# Mutating an antibody Fv against a gene transfer agent family protein

The target is a gene transfer agent family protein, or possibly one domain of it. The modelled site is a largely helical surface, bordered by loops and by both ends of the chain. The binder is an antibody Fv, with its heavy and light chains each numbered sequentially. Nothing here has been tested at the bench, so all structures and effects on binding are computed.

Target sequence: MDFDDQLRRYFATDDLMSVTPDVLASGIEHMRVDFGLAQDGERRFALWAMLHMFGAAPDLDVAFDNEEDRNSARNLMELLERAAPE

Starting Fv: VH: QVQLEQSGAEVKKPGSSVKVSCKASGPPLIYYYISWVRQAPGQGLEWMGRINSTSGTANYAQKFQGRVTFTADKSTATSYMELRSLKSEDTAVYYCARSIVLSRSNAFKVWGLGTTVTVSS VL: DIVMTQSPLSLPVIPGEPASISCRSSQSLLDSNGYNYLDWYLQKPGQSPQLLIYLASNRASGVPDRFSGSGSGTDFTLTISRVEAEDVGVYYCLQNTQRLPFTFGGGTKLEIK

Predicted structure:
């Protein structure tokens, strides 16, 4: 699931810039709890990506048990640092 | 509430350079683009390029390639646009605008108030 | 570069009546993900541009529902169902596909008759 859907779930808006600091901190903490409880791989990756956008994600070795998921996360990190998508 | 705070108006001579700043305040999102958009008096909007706020990697519209440099200082959440070899046709309001790297949309949801740059002899 | 053509250039309207603004692109703005990468912005006199519509048809937060966007591919329309005095300004479409550079339309000035 994509970033905009996660914003609406955790912050009740797709416009993060209108969110107060208290709501932001609460939403990030909610994401951390949900990440710790999530068992579905797609859900875990989506939550990790969200947390990473805020600098709040755990290290890849802690976050993922398998190399395929860790490589997917590395690919996302490289994408996030480009000025233009390919 | 996120705001993009831009530096003040500049009056410059032809051949000189100008550096405009754009400081983001608000939530600590670490992956976003800052685009620079200019508007000459009585004219439309013109996209100049964008910078990734974290990596400092930039893309420039071909028209400005070689004359403009974008930089970013992630520790202060401030982006900069430097336009060199100024000409009178560079007289414009320069806006910064923010979009989110991971978002489906490339929309500019937040805009600075603009910085007026006047180039006159 | 993708060329964006807006029409009309000037649009005088009577308050309470509908208005339509057209935007055409030289290449399709429809991405393989199924979205059209076309935004609409309003620049009120003396102000910065503000987002009205993104991805062709989605209203931005706080934008009144009298504004709607439609179209796909190369042909897009912004519709104001009942123009109000506060709607005056210049409307710009923007294509922001993954094919840089992003390009704006030339603008449509909406003014009260």
């Amino acid at each position: 699931m994509d970033f905009d859907d996660q914003l609406r779930r955790y912050f009740a808006t797709d416009d993060l810039m209108s969110v107060t600091p208290d709501v932001l901190a609460s939403g990030i903490e909610h994401m951390r709890v949900d990440f710790g409880l999530a068992q579905d791989g797609e859900r875990r990756f989506a939550l990790w990506a969200m947390l990473h956008m805020f600098g709040a994600a755990p290290d890849l070795d802690v976050a993922f048990d398998n190399e395929e998921d860790r490589n997917s996360a590395r690919n996302l990190m490289e994408l996030l640092e480009r000025a233009a998508p390919e | 509430q996120v705001q993009l705070e831009q530096s003040g108006a500049e009056v410059k001579k032809p051949g000189s350079s100008v550096k405009v700043s754009c400081k983001a305040s608000g939530p600590p999102l670490i992956y976003y683009y800052i685009s620079w958009v200019r508007q000459a008096p009585g004219q439309g909007l013109e996209w100049m390029g964008r910078i990734n706020s974290t990596s400092g990697t930039a893309n420039y519209a071909q028209k400005f390639q070689g004359r403009v440099t974008f930089t970013a200082d992630k520790s202060t959440a401030t982006s900069y646009m430097e336009l060199r070899s100024l000409k009178s046709e560079d007289t414009a309001v320069y806006y910064c605008a923010r979009s989110i790297v991971l978002s489906r949309s490339n929309a500019f949801k937040v805009w600075g108030l603009g910085t007026t740059v006047t180039v006159s002899s | 570069d993708i060329v964006m053509t807006q029409s009309p250039l000037s649009l005088p309207v009577i308050p309470g009546e509908p208005a339509s603004i057209s935007c055409r692109s030289s290449q399709s703005l429809l991405d393989s993900n199924g979205y059209n990468y076309l935004d609409w912005y309003l620049q009120k006199p003396g102000q910065s541009p503000q987002l009205l519509i993104y991805l062709a048809s989605n209203r931005a937060s706080g934008v009144p529902d009298r504004f709607s966007g439609s179209g796909s591919g190369t042909d897009f329309t912004l519709t104001i169902s009942r123009v109000e005095a506060e709607d005056v300004g210049v409307y710009y479409c923007l294509q922001n596909t993954q094919r840089l550079p992003f390009t704006f339309g030339g603008g449509t000035k909406l003014e009260i008759k």

In the starting model, heavy CDR-H1 lies against target L16, L24 and H52 to F54. CDR-H2 follows target L80 to A83, while CDR-H3 reaches target F3, M53, L80 and the acidic N-terminus. The light chain touches target D14 and P85. Each design is built on the baseline, meaning the best sequence so far, and compared with it.

## Design 1: heavy Y33F and S55R

Predicted affinity after heavy Y33F and S55R stands below that of the baseline. Heavy Y33 hydrogen bonds to the backbone of target R82 and packs on A83, while heavy S55 rests on target E81 and bonds to its backbone. Both mutations remove a hydroxyl, which may cost those bonds. The variant has no reliable pose, however, and neither mutation can be blamed individually. Both are dropped.

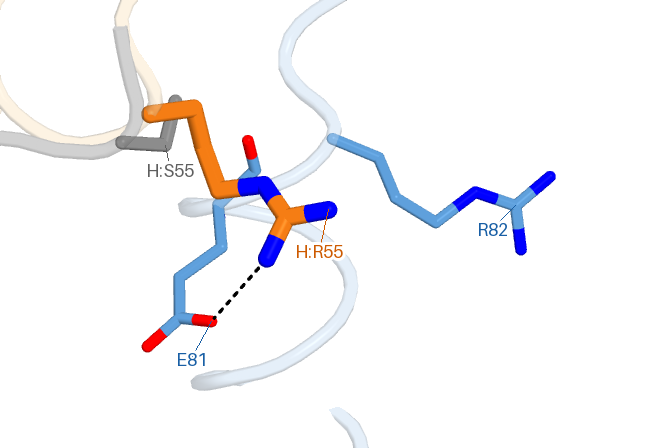
Heavy S55R near target E81 and R82, with the old side chain in gray, the new one in orange and target residues in blue. Only one of the repeated predictions is pictured each time, with dashes for its possible hydrogen bonds; the text follows the consensus of the predictions, so the two can differ.

## Design 2: heavy Y33W

Heavy Y33W is predicted to be unfavorable for binding, so the tyrosine stays. The model cannot place this variant with confidence. Tryptophan is bulkier and, like phenylalanine, lacks the hydroxyl that reaches the backbone of target R82, which suggests that an aromatic ring alone is not enough here.

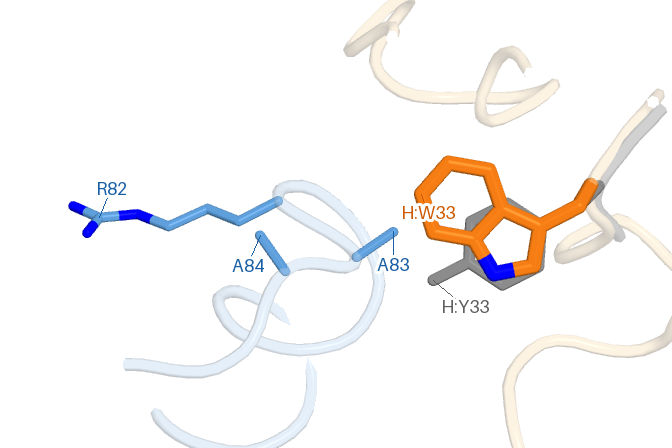
Heavy Y33W beside target R82, A83 and A84.

## Design 3: heavy P28A and light L100V

Assuming the Fv acquires heavy P28A and light L100V, the complex is expected to be about as stable as before. Heavy P28 packs on target L24, whereas alanine only brushes L24, M53 and F54. Light L100 grazes target A84, and valine makes no lasting contact. Both side chains seem peripheral enough to trim, but with no gain the baseline is unchanged.

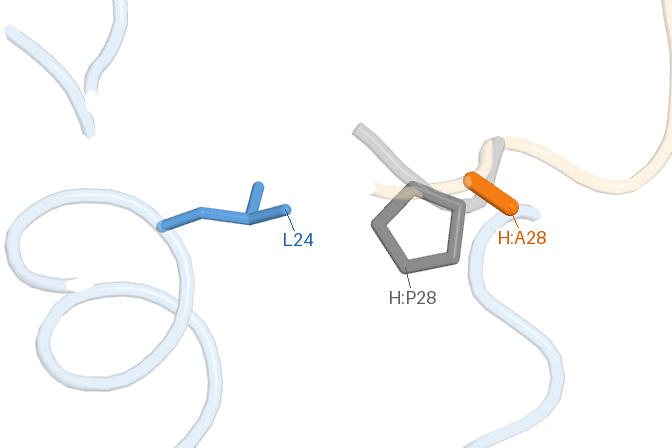
Heavy P28A next to target L24.

## Design 4: heavy I100T

On this prediction, heavy I100T would make binding weaker, and it is set aside. Heavy I100 packs on target F3, and the threonine variant has no dependable pose. Threonine keeps the branch at the beta carbon but is smaller and polar, probably a poorer partner for a phenyl ring.

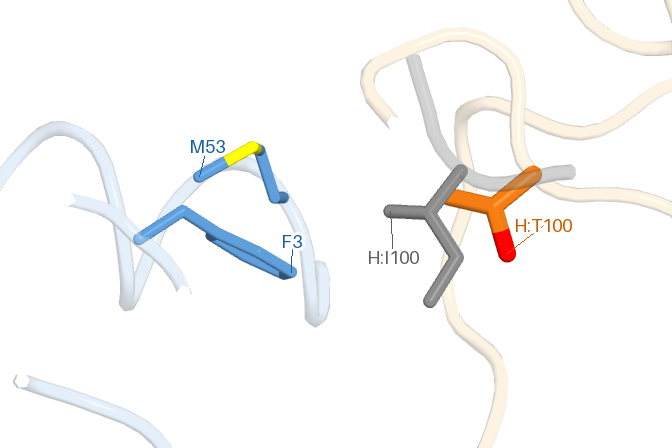
Heavy I100T with target F3 and M53.

## Design 5: heavy Y31L

Computed affinity after heavy Y31L falls below the baseline's, so the mutation is not kept. Heavy Y31 hydrogen bonds to target H52 and packs on H52, M53 and L80. The leucine variant's placement is uncertain. Leucine could supply hydrophobic surface, but it has neither a flat ring nor a polar group for the histidine, and either loss may matter.

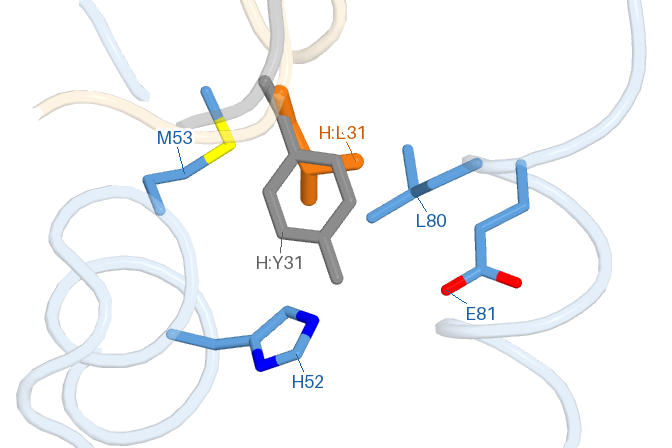
Heavy Y31L among target H52, M53, L80 and E81.

## Design 6: heavy L29I and Y31E

Heavy L29I with Y31E is modelled as unfavorable for binding. Heavy L29 sits on the hydrophobic patch of target L16, M53 and F54, where isoleucine would present a different shape. Glutamate replaces the ring of heavy Y31 with a negative charge near target M53 and L80. Either could hurt, and there is no trustworthy pose to inspect. Neither goes forward.

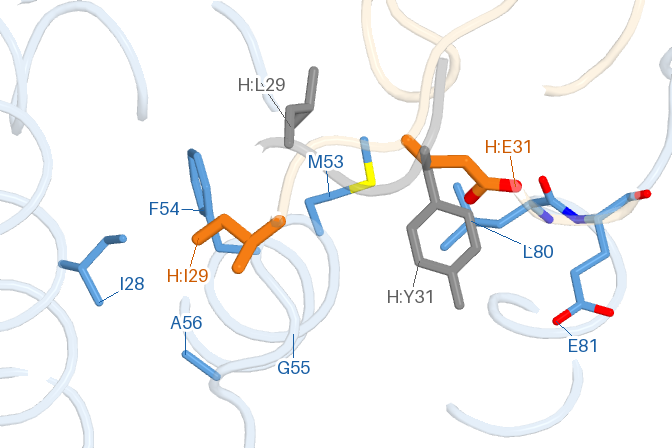
Heavy L29I and Y31E laid onto the earlier design's pose, with target residues including M53, F54, L80 and E81.

## Design 7: heavy I30V and Y31F

With heavy I30V and Y31F, the complex is expected to be less stable, and both are discarded. Heavy I30 bonds to target M53 backbone to backbone, which valine could in principle also do. Phenylalanine at heavy 31 cannot make the tyrosine's hydrogen bond to target H52. That is a plausible cause, but the pose is unresolved and the two mutations are not separated.

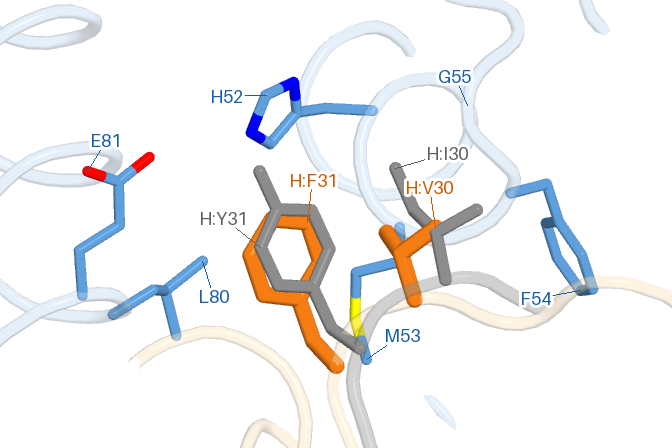
Heavy Y31F and I30V near target H52 to G55, L80 and E81.

## Design 8: heavy I100L

The model suggests heavy I100L would weaken binding, so isoleucine remains. The packing on target F3 gives way to an uncertain pose. Leucine is just as large and similarly hydrophobic, but it branches farther from the backbone. Taken with threonine, this hints that the position needs both the shape and the nonpolar character of isoleucine.

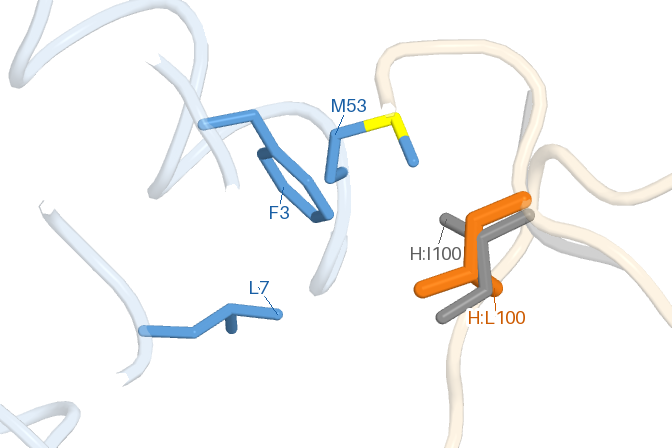
Heavy I100L with target F3, L7 and M53.

## Design 9: heavy T57V

Predicted affinity after heavy T57V stands roughly level with the baseline's. Threonine and the similarly shaped valine both pack on target A83, so the hydroxyl appears dispensable. Elsewhere, heavy R104 loses its backbone hydrogen bond to target D4, with no evident net cost. The baseline keeps threonine.

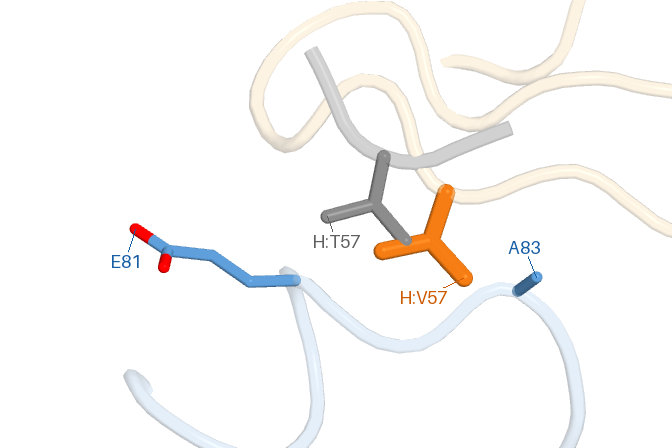
Heavy T57V beside target E81 and A83.

## Design 10: heavy I30R

Heavy I30R is predicted to be favorable for binding and joins the baseline. Isoleucine offers only its backbone bond to target M53. Arginine keeps that bond, packs on M53, and hydrogen bonds to both the side chain and backbone of target H52. Its long stem and polar tip likely suit this boundary between hydrophobic and polar surface.

Other contacts shift too. Heavy T54 now packs on target E81 and heavy K109 forms a salt bridge with D4, while heavy R104 loses its salt bridge with target D5 and its backbone bond to D4.

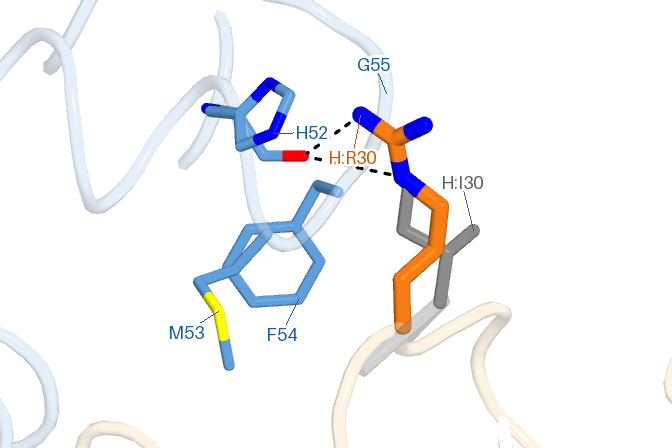
Heavy I30R with target H52, M53, F54 and G55.

## Design 11: heavy A58P

If the Fv takes on heavy A58P, the modelled complex is about as stable as before. Alanine and proline both just skim target A83. The loop apparently tolerates proline's restricted backbone without profiting from it, and the mutation is not adopted.

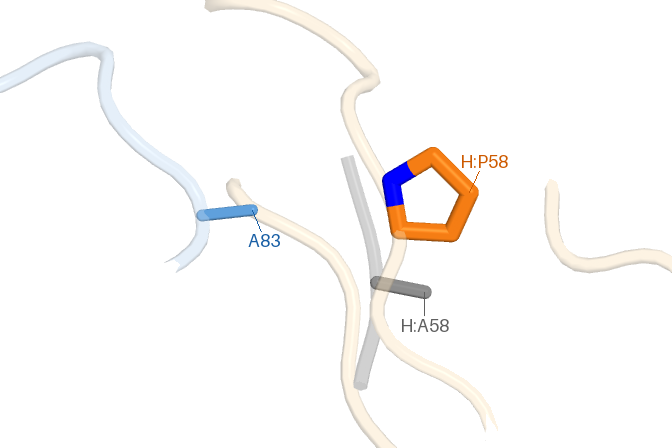
Heavy A58P near target A83.

## Design 12: heavy Y31H and light A60I

On this prediction, heavy Y31H with light A60I would make binding much stronger, and both enter the baseline. Histidine retains the hydrogen bond to target H52 and the packing on M53 and L80, though it gives up the tyrosine's packing on H52 and E81. Unlike leucine, glutamate or phenylalanine, it combines a ring with a polar group, which may be why it fits. Light A60 has no persistent contact, whereas the larger isoleucine reaches target D15 and packs on it.

Elsewhere, light Y54 gains packing on target D14, heavy S103 packs on F3, and heavy Q1 bonds backbone to backbone with V19. Heavy V2 and R98 come off target M17. The improvement belongs to the pair, since neither mutation is tried alone.

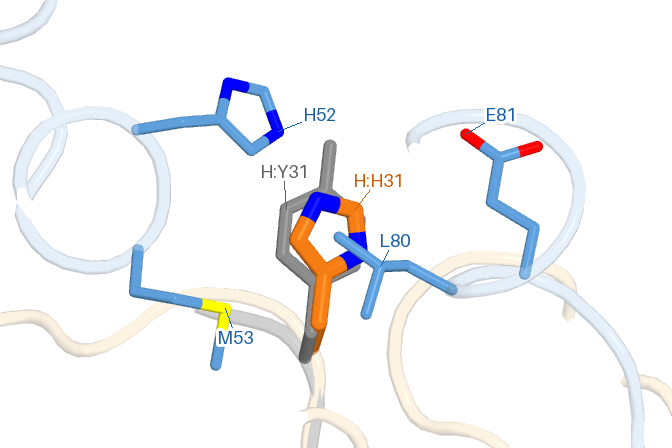
Heavy Y31H among target H52, M53, L80 and E81.

## Design 13: heavy S105Y

Computed affinity after heavy S105Y stands far below that of the baseline, so serine stays. Heavy S105 makes only glancing contact with target D4, and the tyrosine variant has no convincing pose. That faint contact cannot explain so large a drop, although a bulky ring might crowd the target or reshape CDR-H3.

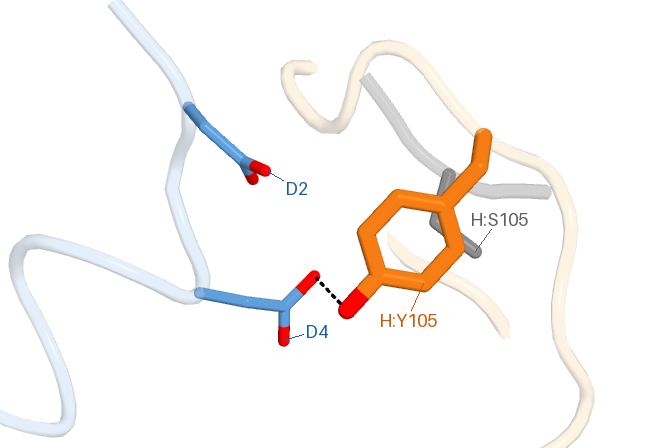
Heavy S105Y near target D2 and D4.

## Design 14: heavy R104F

Heavy R104F is predicted to be strongly unfavorable for binding and is rejected. In the baseline, heavy R104 packs on target D2. Phenylalanine does too, and adds a hydrogen bond through its backbone. Heavy Q3 gains packing on target M17 and heavy R30 picks up a bond to the H52 backbone, while the heavy Q1 bond to target V19 and the heavy N52 packing on R82 disappear.

These exchanges do not account for the size of the loss. A reasonable inference is that the acidic N-terminus prefers a positive neighbor.

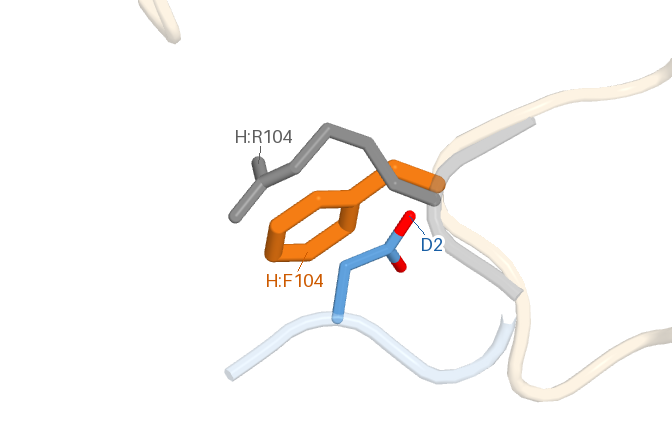
Heavy R104F beside target D2.

## Design 15: light N58T

Assuming the Fv acquires light N58T, the complex is expected to be more stable, and the mutation is kept. Asparagine has no consistent target contact, and threonine only brushes target R8. Heavy Q1 also loses its backbone bond to target V19. The contacts leave the gain unexplained, though beta-branched threonine might help settle CDR-L2.

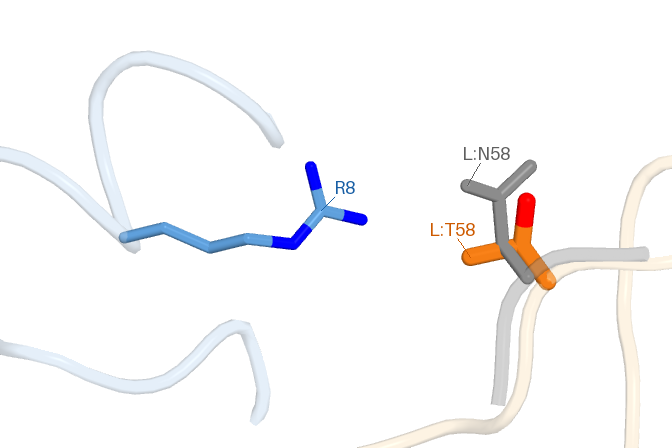
Light N58T near target R8.

## The resulting Fv

The best design overall carries heavy I30R and Y31H with light N58T and A60I. Its predicted binding is far better than that of the starting Fv, and its interface is modelled with confidence.

Final Fv: VH: QVQLEQSGAEVKKPGSSVKVSCKASGPPLRHYYISWVRQAPGQGLEWMGRINSTSGTANYAQKFQGRVTFTADKSTATSYMELRSLKSEDTAVYYCARSIVLSRSNAFKVWGLGTTVTVSS VL: DIVMTQSPLSLPVIPGEPASISCRSSQSLLDSNGYNYLDWYLQKPGQSPQLLIYLASTRISGVPDRFSGSGSGTDFTLTISRVEAEDVGVYYCLQNTQRLPFTFGGGTKLEIK

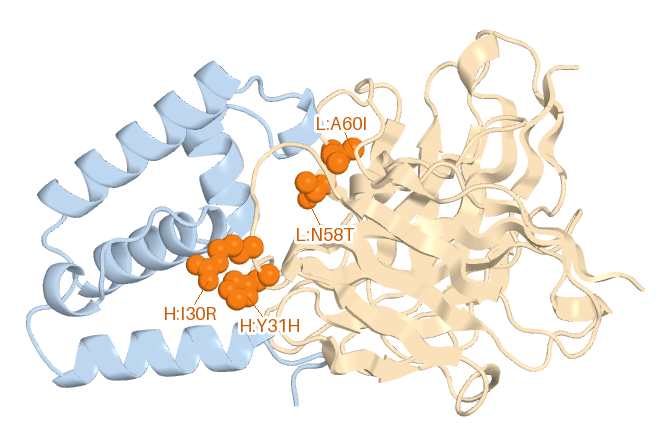
The whole final complex, with the target in pale blue, the Fv in pale orange and the side chains that differ from the start as orange spheres.

## What this target wants from a binder

The predictions favor hydrophobic packing edged with hydrogen bonds. Heavy L29, I100, V101 and L102 cover target F3, L16, M53, F54 and L80, with isoleucine preferred at heavy 100. Beside target H52, they favor a long hydrogen bond donor at heavy 30 and a polar ring at heavy 31.

The backbone of target L80 to A83 takes hydrogen bonds from heavy Y33, R50, N52 and S55. Target D2 and D4 pair with positive heavy R104 and K109 in the final model. Light Y54, I60 and S61 engage target T13 to D15, with threonine favored nearby at light 58.

The predictions argue against leucine or threonine at heavy 100, leucine at heavy 31, tryptophan at heavy 33, and especially phenylalanine at heavy 104 or tyrosine at heavy 105. The substitutions tried at heavy 28, 57 and 58 and light 100 appear tolerated but offer no predicted gain.